How does a binder grip a surface that mixes greasy side chains, charged groups and backbone that needs hydrogen-bond partners? That is the problem at this site on a Paraglaciecola protein with a putative pyridoxamine 5'-phosphate oxidase domain.

Target: MIAFKHIKNLVKNSLYCSISTIQDNLPHCSPIGSVYLESTQQGYYLEMFSTAVKKAQSANPNGCILVVNTSIIFWLKSLIRGKFATPPAVRLLVEFGDRRAANDLEQSRFRKKVNIFKRFKGHKVLWSNPSHVREFYVLKIIPVSLGKMTQVDYNQ

Starting nanobody: QVQLQESGGGLVQAGGSLRLSCAASGRTVSDLDMGWFRQAPGKEREFVATVYSRDGNTVYADFVKGRFTLSRDNAKNMVYLQMNSLKPEDTAVYYCGANQYYSPMPREELYDYWGQGTQVTVSS

Backbone model:
Amino acid sequence: MIAFKHIKNLVKNSLYCSISTIQDNLPHCSPIGSVYLESTQQGYYLEMFSTAVKKAQSANPNGCILVVNTSIIFWLKSLIRGKFATPPAVRLLVEFGDRRAANDLEQSRFRKKVNIFKRFKGHKVLWSNPSHVREFYVLKIIPVSLGKMTQVDYNQ
Amino acid sequence: QVQLQESGGGLVQAGGSLRLSCAASGRTVSDLDMGWFRQAPGKEREFVATVYSRDGNTVYADFVKGRFTLSRDNAKNMVYLQMNSLKPEDTAVYYCGANQYYSPMPREELYDYWGQGTQVTVSS
């Protein structure tokens, strides 16, 4: 079992995640930006382009969000110590909800997270208009095990 | 690798009581979200009750209305469903289910392990 604070911190320390959806009985995988968890039950992510989830949602609204700690320092410390002090990744089984306009807070959180790249041309093209979010409901939280480096429990 | 075996089903008159038991092996019931579901003929399996390992909190379906009580016995590695004030509409096959991970909502498709079921028949 993983304490919710570790899941929230993992999500906060993840610059990008992967989503998977089911389209025509086949898996699809897409990159997404940051995920935000409001609780153990629900969250949202920025959805600039709605095609993959919109198509899947008409037939099967279920999917999976893979959240990985993207901190180079976290991974280096873990390799040196031979263990992960906090969870390196989780899978969120989700039911995708409404796509809606992002509010000011949601936009602000995203802009703060990508601000370090603001001088690059790609930042202006890719991240200049975080216009929409996709809501989701958490169905199940599945820890990722990376062998003996992952602990049985992260209760504290 | 969790195996579940239900027992305690049978025929009972309306207003009567039964206690269902679920014996678990392979893992400790206190480490699992343990629950009961039921399936009447021609219907889908529906949630009855669950206990979460994280905090020991129990959740009941609305139709239970205080008639059923879920409990655990960690020493015997058992989960029980005490069913009181039984009605003919409670007639179903009752299944013990276990979820090894956290799910906020107790949905059938999220449970990882199942028993074979025990028949409960409530006569009028």

Every structure and binding effect here is computed, not measured. Numbering is sequential along each chain, with no antibody scheme.

The starting nanobody, our first baseline, relies on CDR3. Its Tyr101, Tyr102, Pro104 and Leu110 line the target strand from Val138 to Pro143, while its Arg107 and Asp112 pair with target Glu95 and Lys140, respectively. Each mutant is built on the baseline, the best design so far.

Q: If you try Arg54 to Glu and Tyr102 to Phe, what outcome for binding do you anticipate?

A: A predicted improvement, and both substitutions enter the baseline. In CDR2, Arg54 only grazes the target, whereas Glu54 hydrogen-bonds to target Thr40. Phe102 keeps tyrosine's contact with that threonine and its backbone hydrogen bond to target Ile141, and adds packing against target Met1, Phe4, Ile7 and Ile141. Shedding the hydroxyl plausibly suits this hydrophobic patch, though neither substitution is tested alone. Elsewhere, binder Asp31 and Met105 gain contacts, while binder Ser103 loses a hydrogen bond.

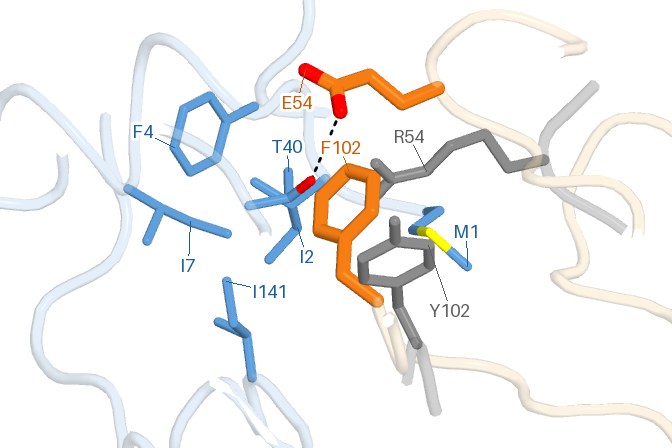
Tyr102 to Phe and Arg54 to Glu (old side chains gray, new orange), with target residues including Phe4, Ile7 and Thr40 in blue. Each close-up shows one of several predicted models, with close polar atoms joined by dashes; the text counts only contacts that most of the models share.

Q: Tighter or looser binding after Arg27 to Asp, Asp31 to Tyr and Ser103 to Tyr?

A: Much looser, by prediction, with no reliable binding geometry. Binder Arg27 and Ser103 hardly reach the target, but Asp31 in CDR1 rests on target Met1 and hydrogen-bonds to its backbone. A bulky tyrosine may be unable to reproduce that bond.

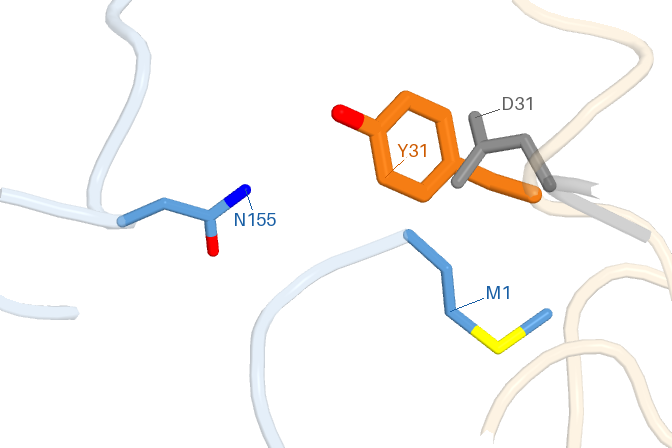
Asp31 to Tyr, overlaid on the baseline pose near target Met1 and Asn155.

Q: Will Asp33 to Lys, Asn99 to Ser and Ser103 to Asn let the binder engage the target more strongly?

A: No, far less strongly in the model, which finds no convincing complex. Baseline Asn99 hydrogen-bonds to target Lys140, while Asp33 and Ser103 only skim the target. Reversing a CDR1 charge could matter, but the contacts single out no cause.

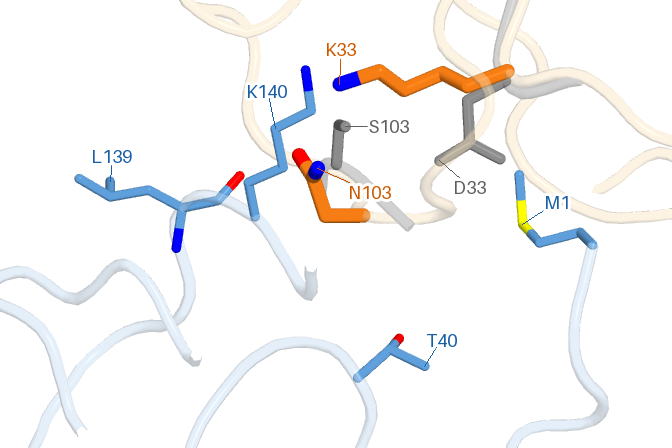
Ser103 to Asn and Asp33 to Lys on the baseline pose, with target Met1, Leu139 and Lys140.

Q: I'm worried Thr28 to Ser and Glu109 to Tyr might wreck binding. Should I be?

A: No, predicted binding is about the same, and the baseline stays. Binder position 28 makes no lasting contact either way. Tyr109 brushes target Asn62 and Leu139 where glutamate has no steady partner, and binder Pro104 slips off that leucine. Both substituted positions appear peripheral.

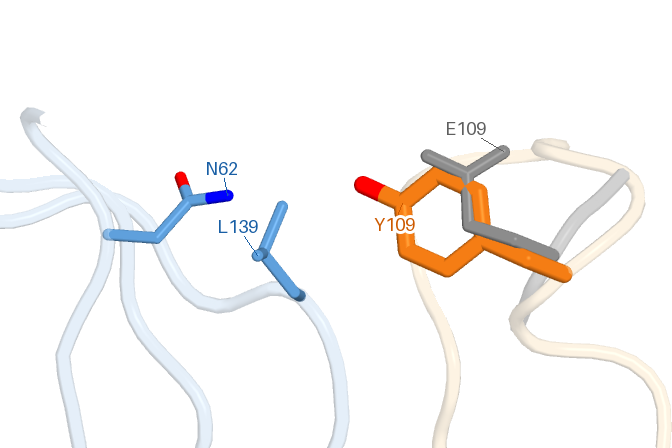
Glu109 to Tyr beside target Asn62 and Leu139.

Q: Is Asp31 to Phe with Leu110 to Gln harmful or helpful to the complex?

A: Very harmful, computationally, leaving the binder's placement uncertain. Phenylalanine's side chain cannot replace aspartate's hydrogen bond to target Met1. Binder Leu110 lies against target Leu139, and its backbone bonds to target Lys140. Glutamine could keep that bond but is probably a poor partner for leucine.

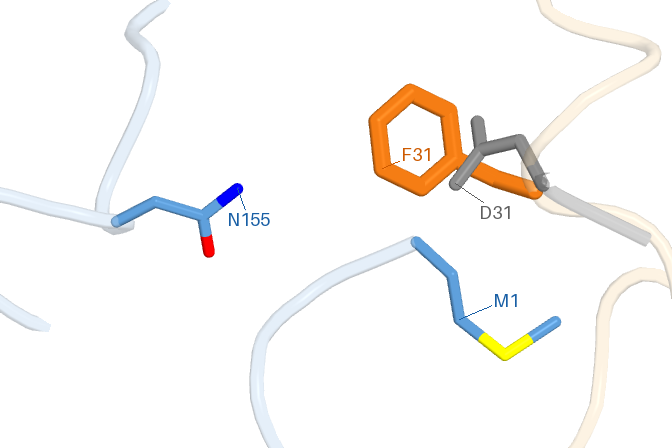
Asp31 to Phe on the baseline pose, near target Met1 and Asn155.

Q: What would you anticipate from Gln100 to Pro, Phe102 to Tyr and Met105 to Phe?

A: A steep predicted decline, without a dependable pose. Binder Gln100 scarcely meets the target, but proline could distort CDR3. Tyrosine returns a hydroxyl to the hydrophobic patch, and a rigid ring replaces the flexible methionine on target Leu139. Any of these could contribute.

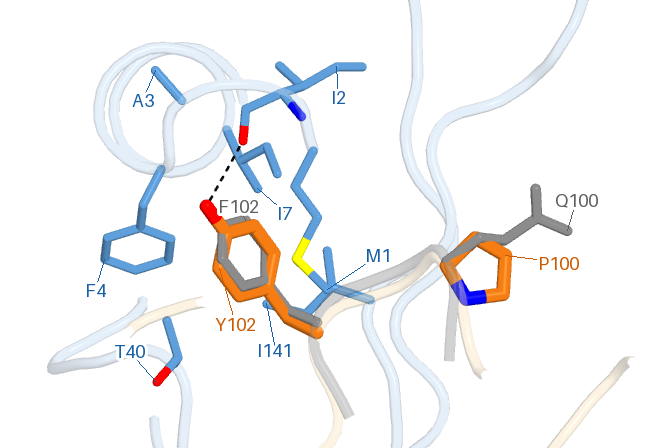
Phe102 to Tyr and Gln100 to Pro, with target Met1, Phe4, Ile7 and Ile141.

Q: Tighter or looser after Phe102 to Tyr and Met105 to Arg?

A: Far looser in the prediction, which settles on no clear arrangement. Both substitutions add polarity at nonpolar contacts, and arginine's charge may sit badly against target Leu139. The starting design docks with Tyr102, so the hydroxyl may not be the whole explanation.

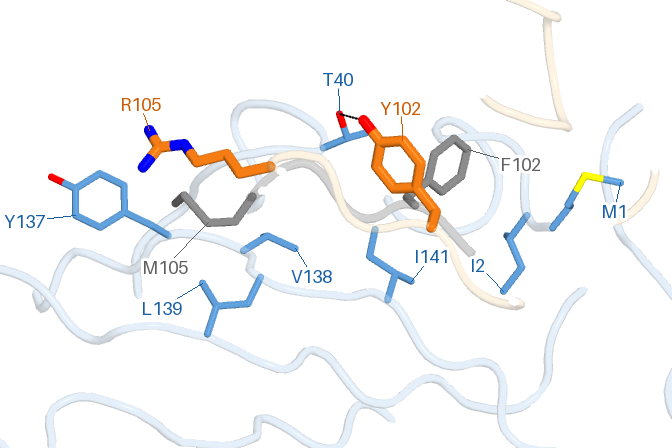
Phe102 to Tyr and Met105 to Arg, with target Met1, Thr40, Leu139 and Ile141.

Q: Will Glu54 to Ser, Asn99 to Ser and Met105 to Arg make the binder engage more strongly?

A: No, it is expected to bind much less strongly, and no trustworthy complex emerges. The short serines may miss the hydrogen bonds to target Thr40 and Lys140. Arg105 again accompanies a large loss, suggesting, without proving, that methionine's packing matters.

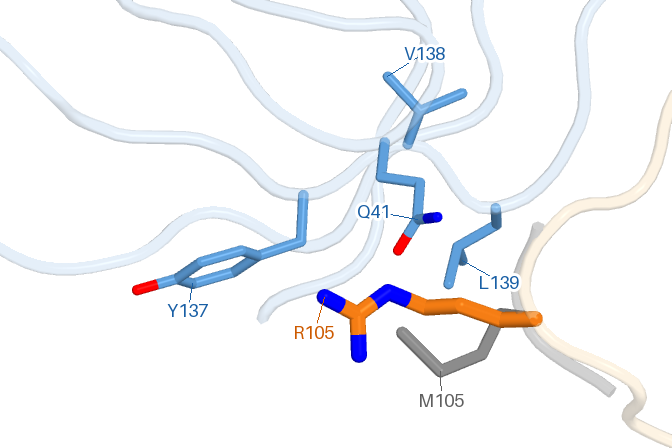
Met105 to Arg near target Tyr137, Val138 and Leu139.

Q: Should I worry that Asn99 to Tyr and Tyr101 to Phe might wreck binding?

A: Yes, binding is predicted to worsen greatly, with no credible docking. Baseline Tyr101 covers target Lys140, Ile142 and Pro143. Phenylalanine keeps the ring, so crowding by the larger binder Tyr99 is a reasonable suspect, although the lost hydroxyl may also count.

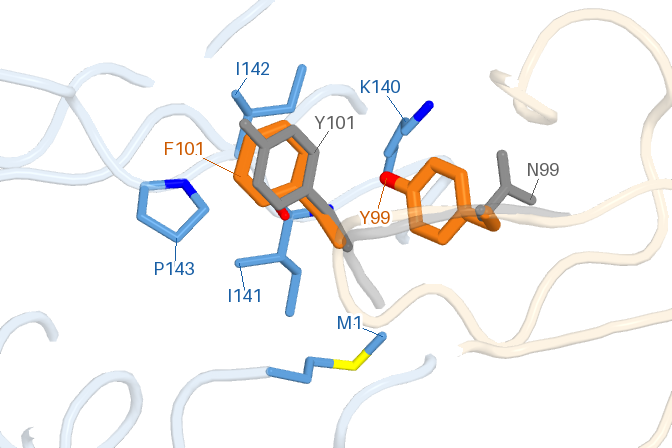
Tyr101 to Phe and Asn99 to Tyr on the baseline pose, with target Lys140, Ile142 and Pro143.

Q: Are Phe102 to Val, Arg107 to Asn and Asp112 to Glu harmful or helpful?

A: Severely harmful in the model, which cannot place the binder with confidence. Valine is probably too small to span the hydrophobic patch, and neutral asparagine cannot form the salt bridge to target Glu95. Glutamate keeps its charge, but its extra length may misalign the bridge to target Lys140.

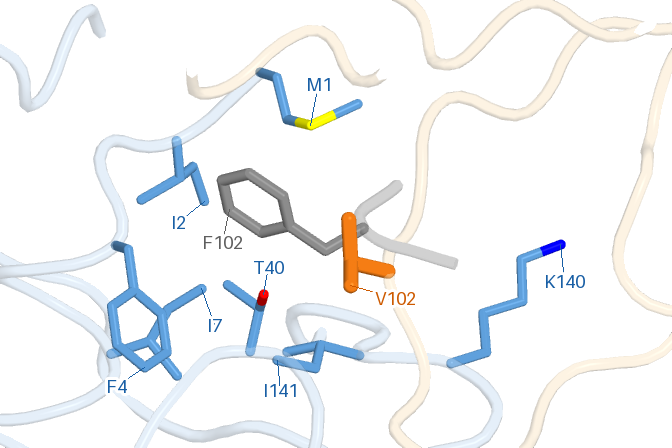
Phe102 to Val on the baseline pose, with target Phe4, Ile7 and Ile141.

Q: If you try Glu54 to Ser, Gln100 to Pro and Glu108 to Ser, what do you expect?

A: A large computed decline, with the pose unresolved. Of these binder residues, only Glu54 has a firm contact, its hydrogen bond to target Thr40. Proline may again be the trouble, since it restricts the backbone just before CDR3's two aromatic residues.

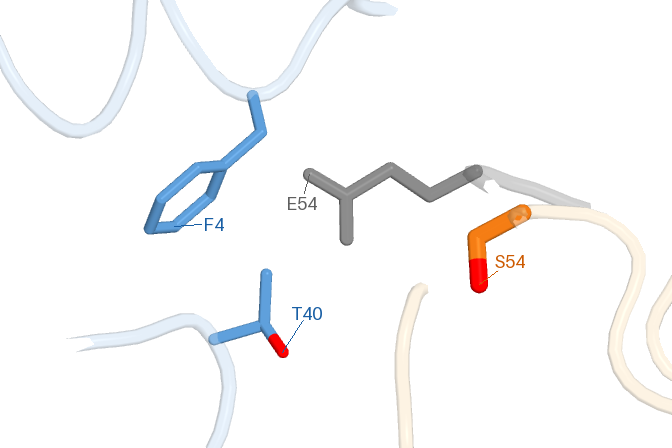
Glu54 to Ser beside target Phe4 and Thr40.

Q: Tighter or looser binding after Asp31 to Gly, Phe102 to Tyr and Leu110 to Met?

A: Much looser, as modelled, with no well-defined complex. Glycine removes the side chain that holds target Met1, tyrosine restores the hydroxyl, and methionine reshapes the contact with target Leu139. Their separate costs are unknown.

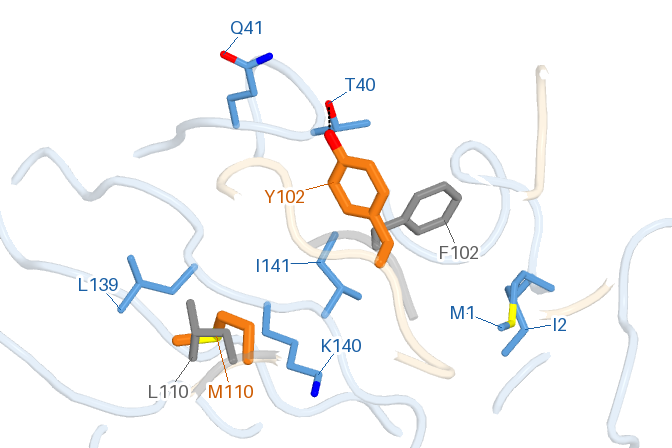
Phe102 to Tyr and Leu110 to Met, with target Thr40, Leu139, Lys140 and Ile141.

Q: Will Ser53 to Ala, Asn99 to Ser and Glu108 to Ala let the binder engage more strongly?

A: Yes, far more strongly by prediction, and all three join the baseline. In CDR2, Ala53 rests on target Met1 just as serine does. Ser99 gives up asparagine's hydrogen bond to target Lys140, and binder position 108 still has no steady partner. These contacts do not explain the gain. The bond appears dispensable, however, so the earlier Ser99 mutants probably suffer from their accompanying substitutions.

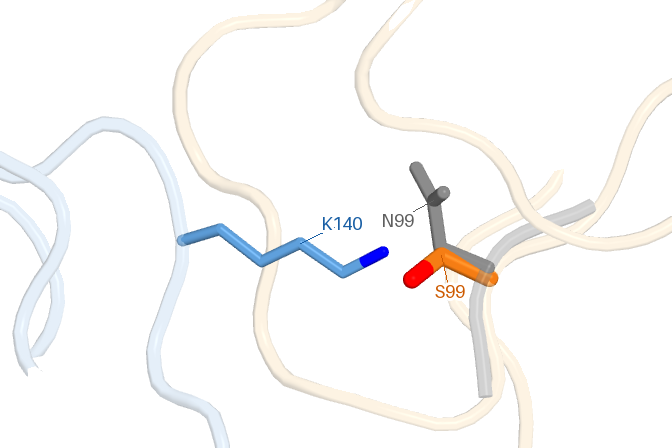
Asn99 to Ser beside target Lys140.

Q: I'm worried about Asp31 to Ile with Glu54 to His. Should I be?

A: Yes, predicted binding falls sharply, and no reliable pose remains. In this baseline Glu54 only grazes target Phe4 and Thr40, while Asp31 still bonds to the backbone of target Met1. Isoleucine's side chain cannot do so, making it the likelier cause.

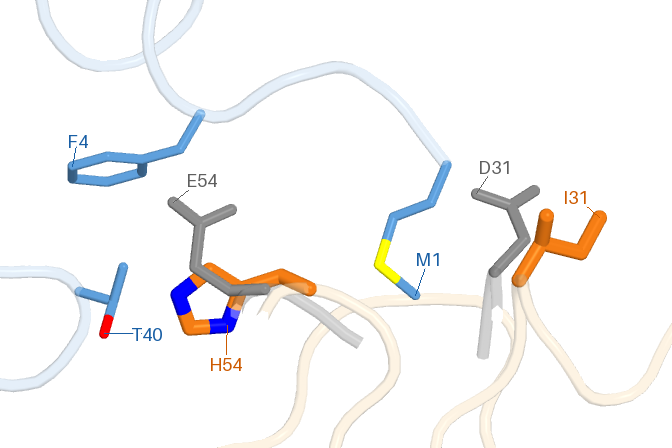
Asp31 to Ile and Glu54 to His, with target Met1, Phe4 and Thr40.

Q: Are Phe102 to Tyr, Ser103 to His and Arg107 to Tyr harmful or helpful to the complex?

A: Very harmful, the prediction says, with no secure placement. The hydroxyl may disturb a patch that now includes target Ile2, histidine adds bulk near target Leu139 and Lys140, and Tyr107 lacks the charge to pair with target Glu95.

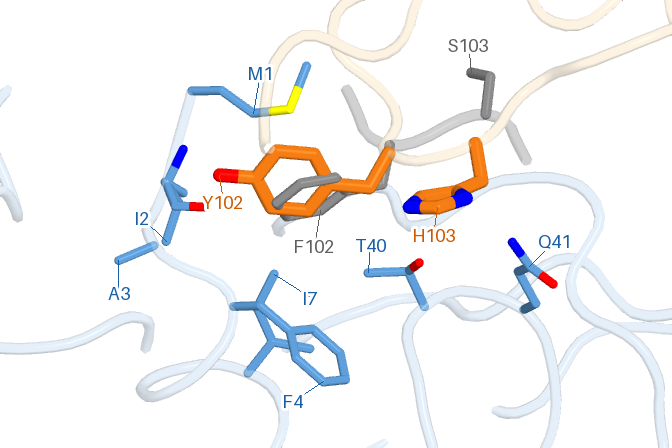
Phe102 to Tyr and Ser103 to His on the baseline pose, with target Ile2, Phe4, Ile7 and Thr40.

The best design carries Ser53 to Ala, Arg54 to Glu, Asn99 to Ser, Tyr102 to Phe and Glu108 to Ala. It is predicted to bind far better than the start, with moderate confidence in its interface.

Final nanobody: QVQLQESGGGLVQAGGSLRLSCAASGRTVSDLDMGWFRQAPGKEREFVATVYAEDGNTVYADFVKGRFTLSRDNAKNMVYLQMNSLKPEDTAVYYCGASQYFSPMPRAELYDYWGQGTQVTVSS

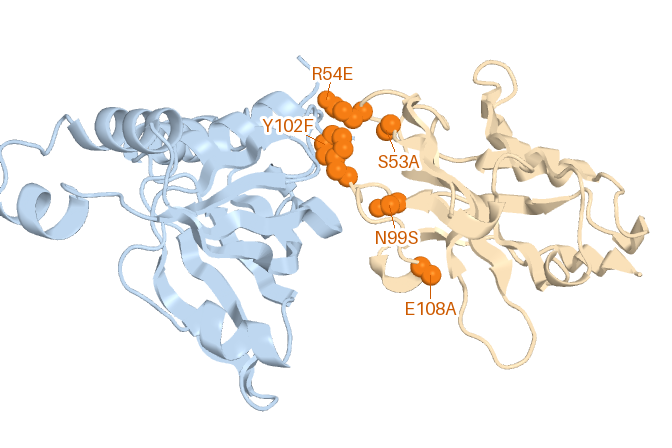
The final complex, target pale blue and binder pale orange, with substituted side chains as orange spheres.

The predictions favor a binder whose Phe102 covers the target's N-terminal hydrophobic patch while pairing backbones with target Ile141. Along that strand they favor a ring at binder position 101, and nonpolar Pro104, Met105 and Leu110 around target Leu139. Charged binder residues complete the grip: Arg107 for target Glu95, Asp112 for target Lys140, and Asp31 for the backbone of target Met1. Small side chains suit binder positions 53 and 99.

Because substitutions always come in groups, what to avoid in the binder is an inference: a hydroxyl or small side chain at 102, proline at 100, bulk at 99, polar groups at 105 or 110, and the loss of Asp31 or Arg107.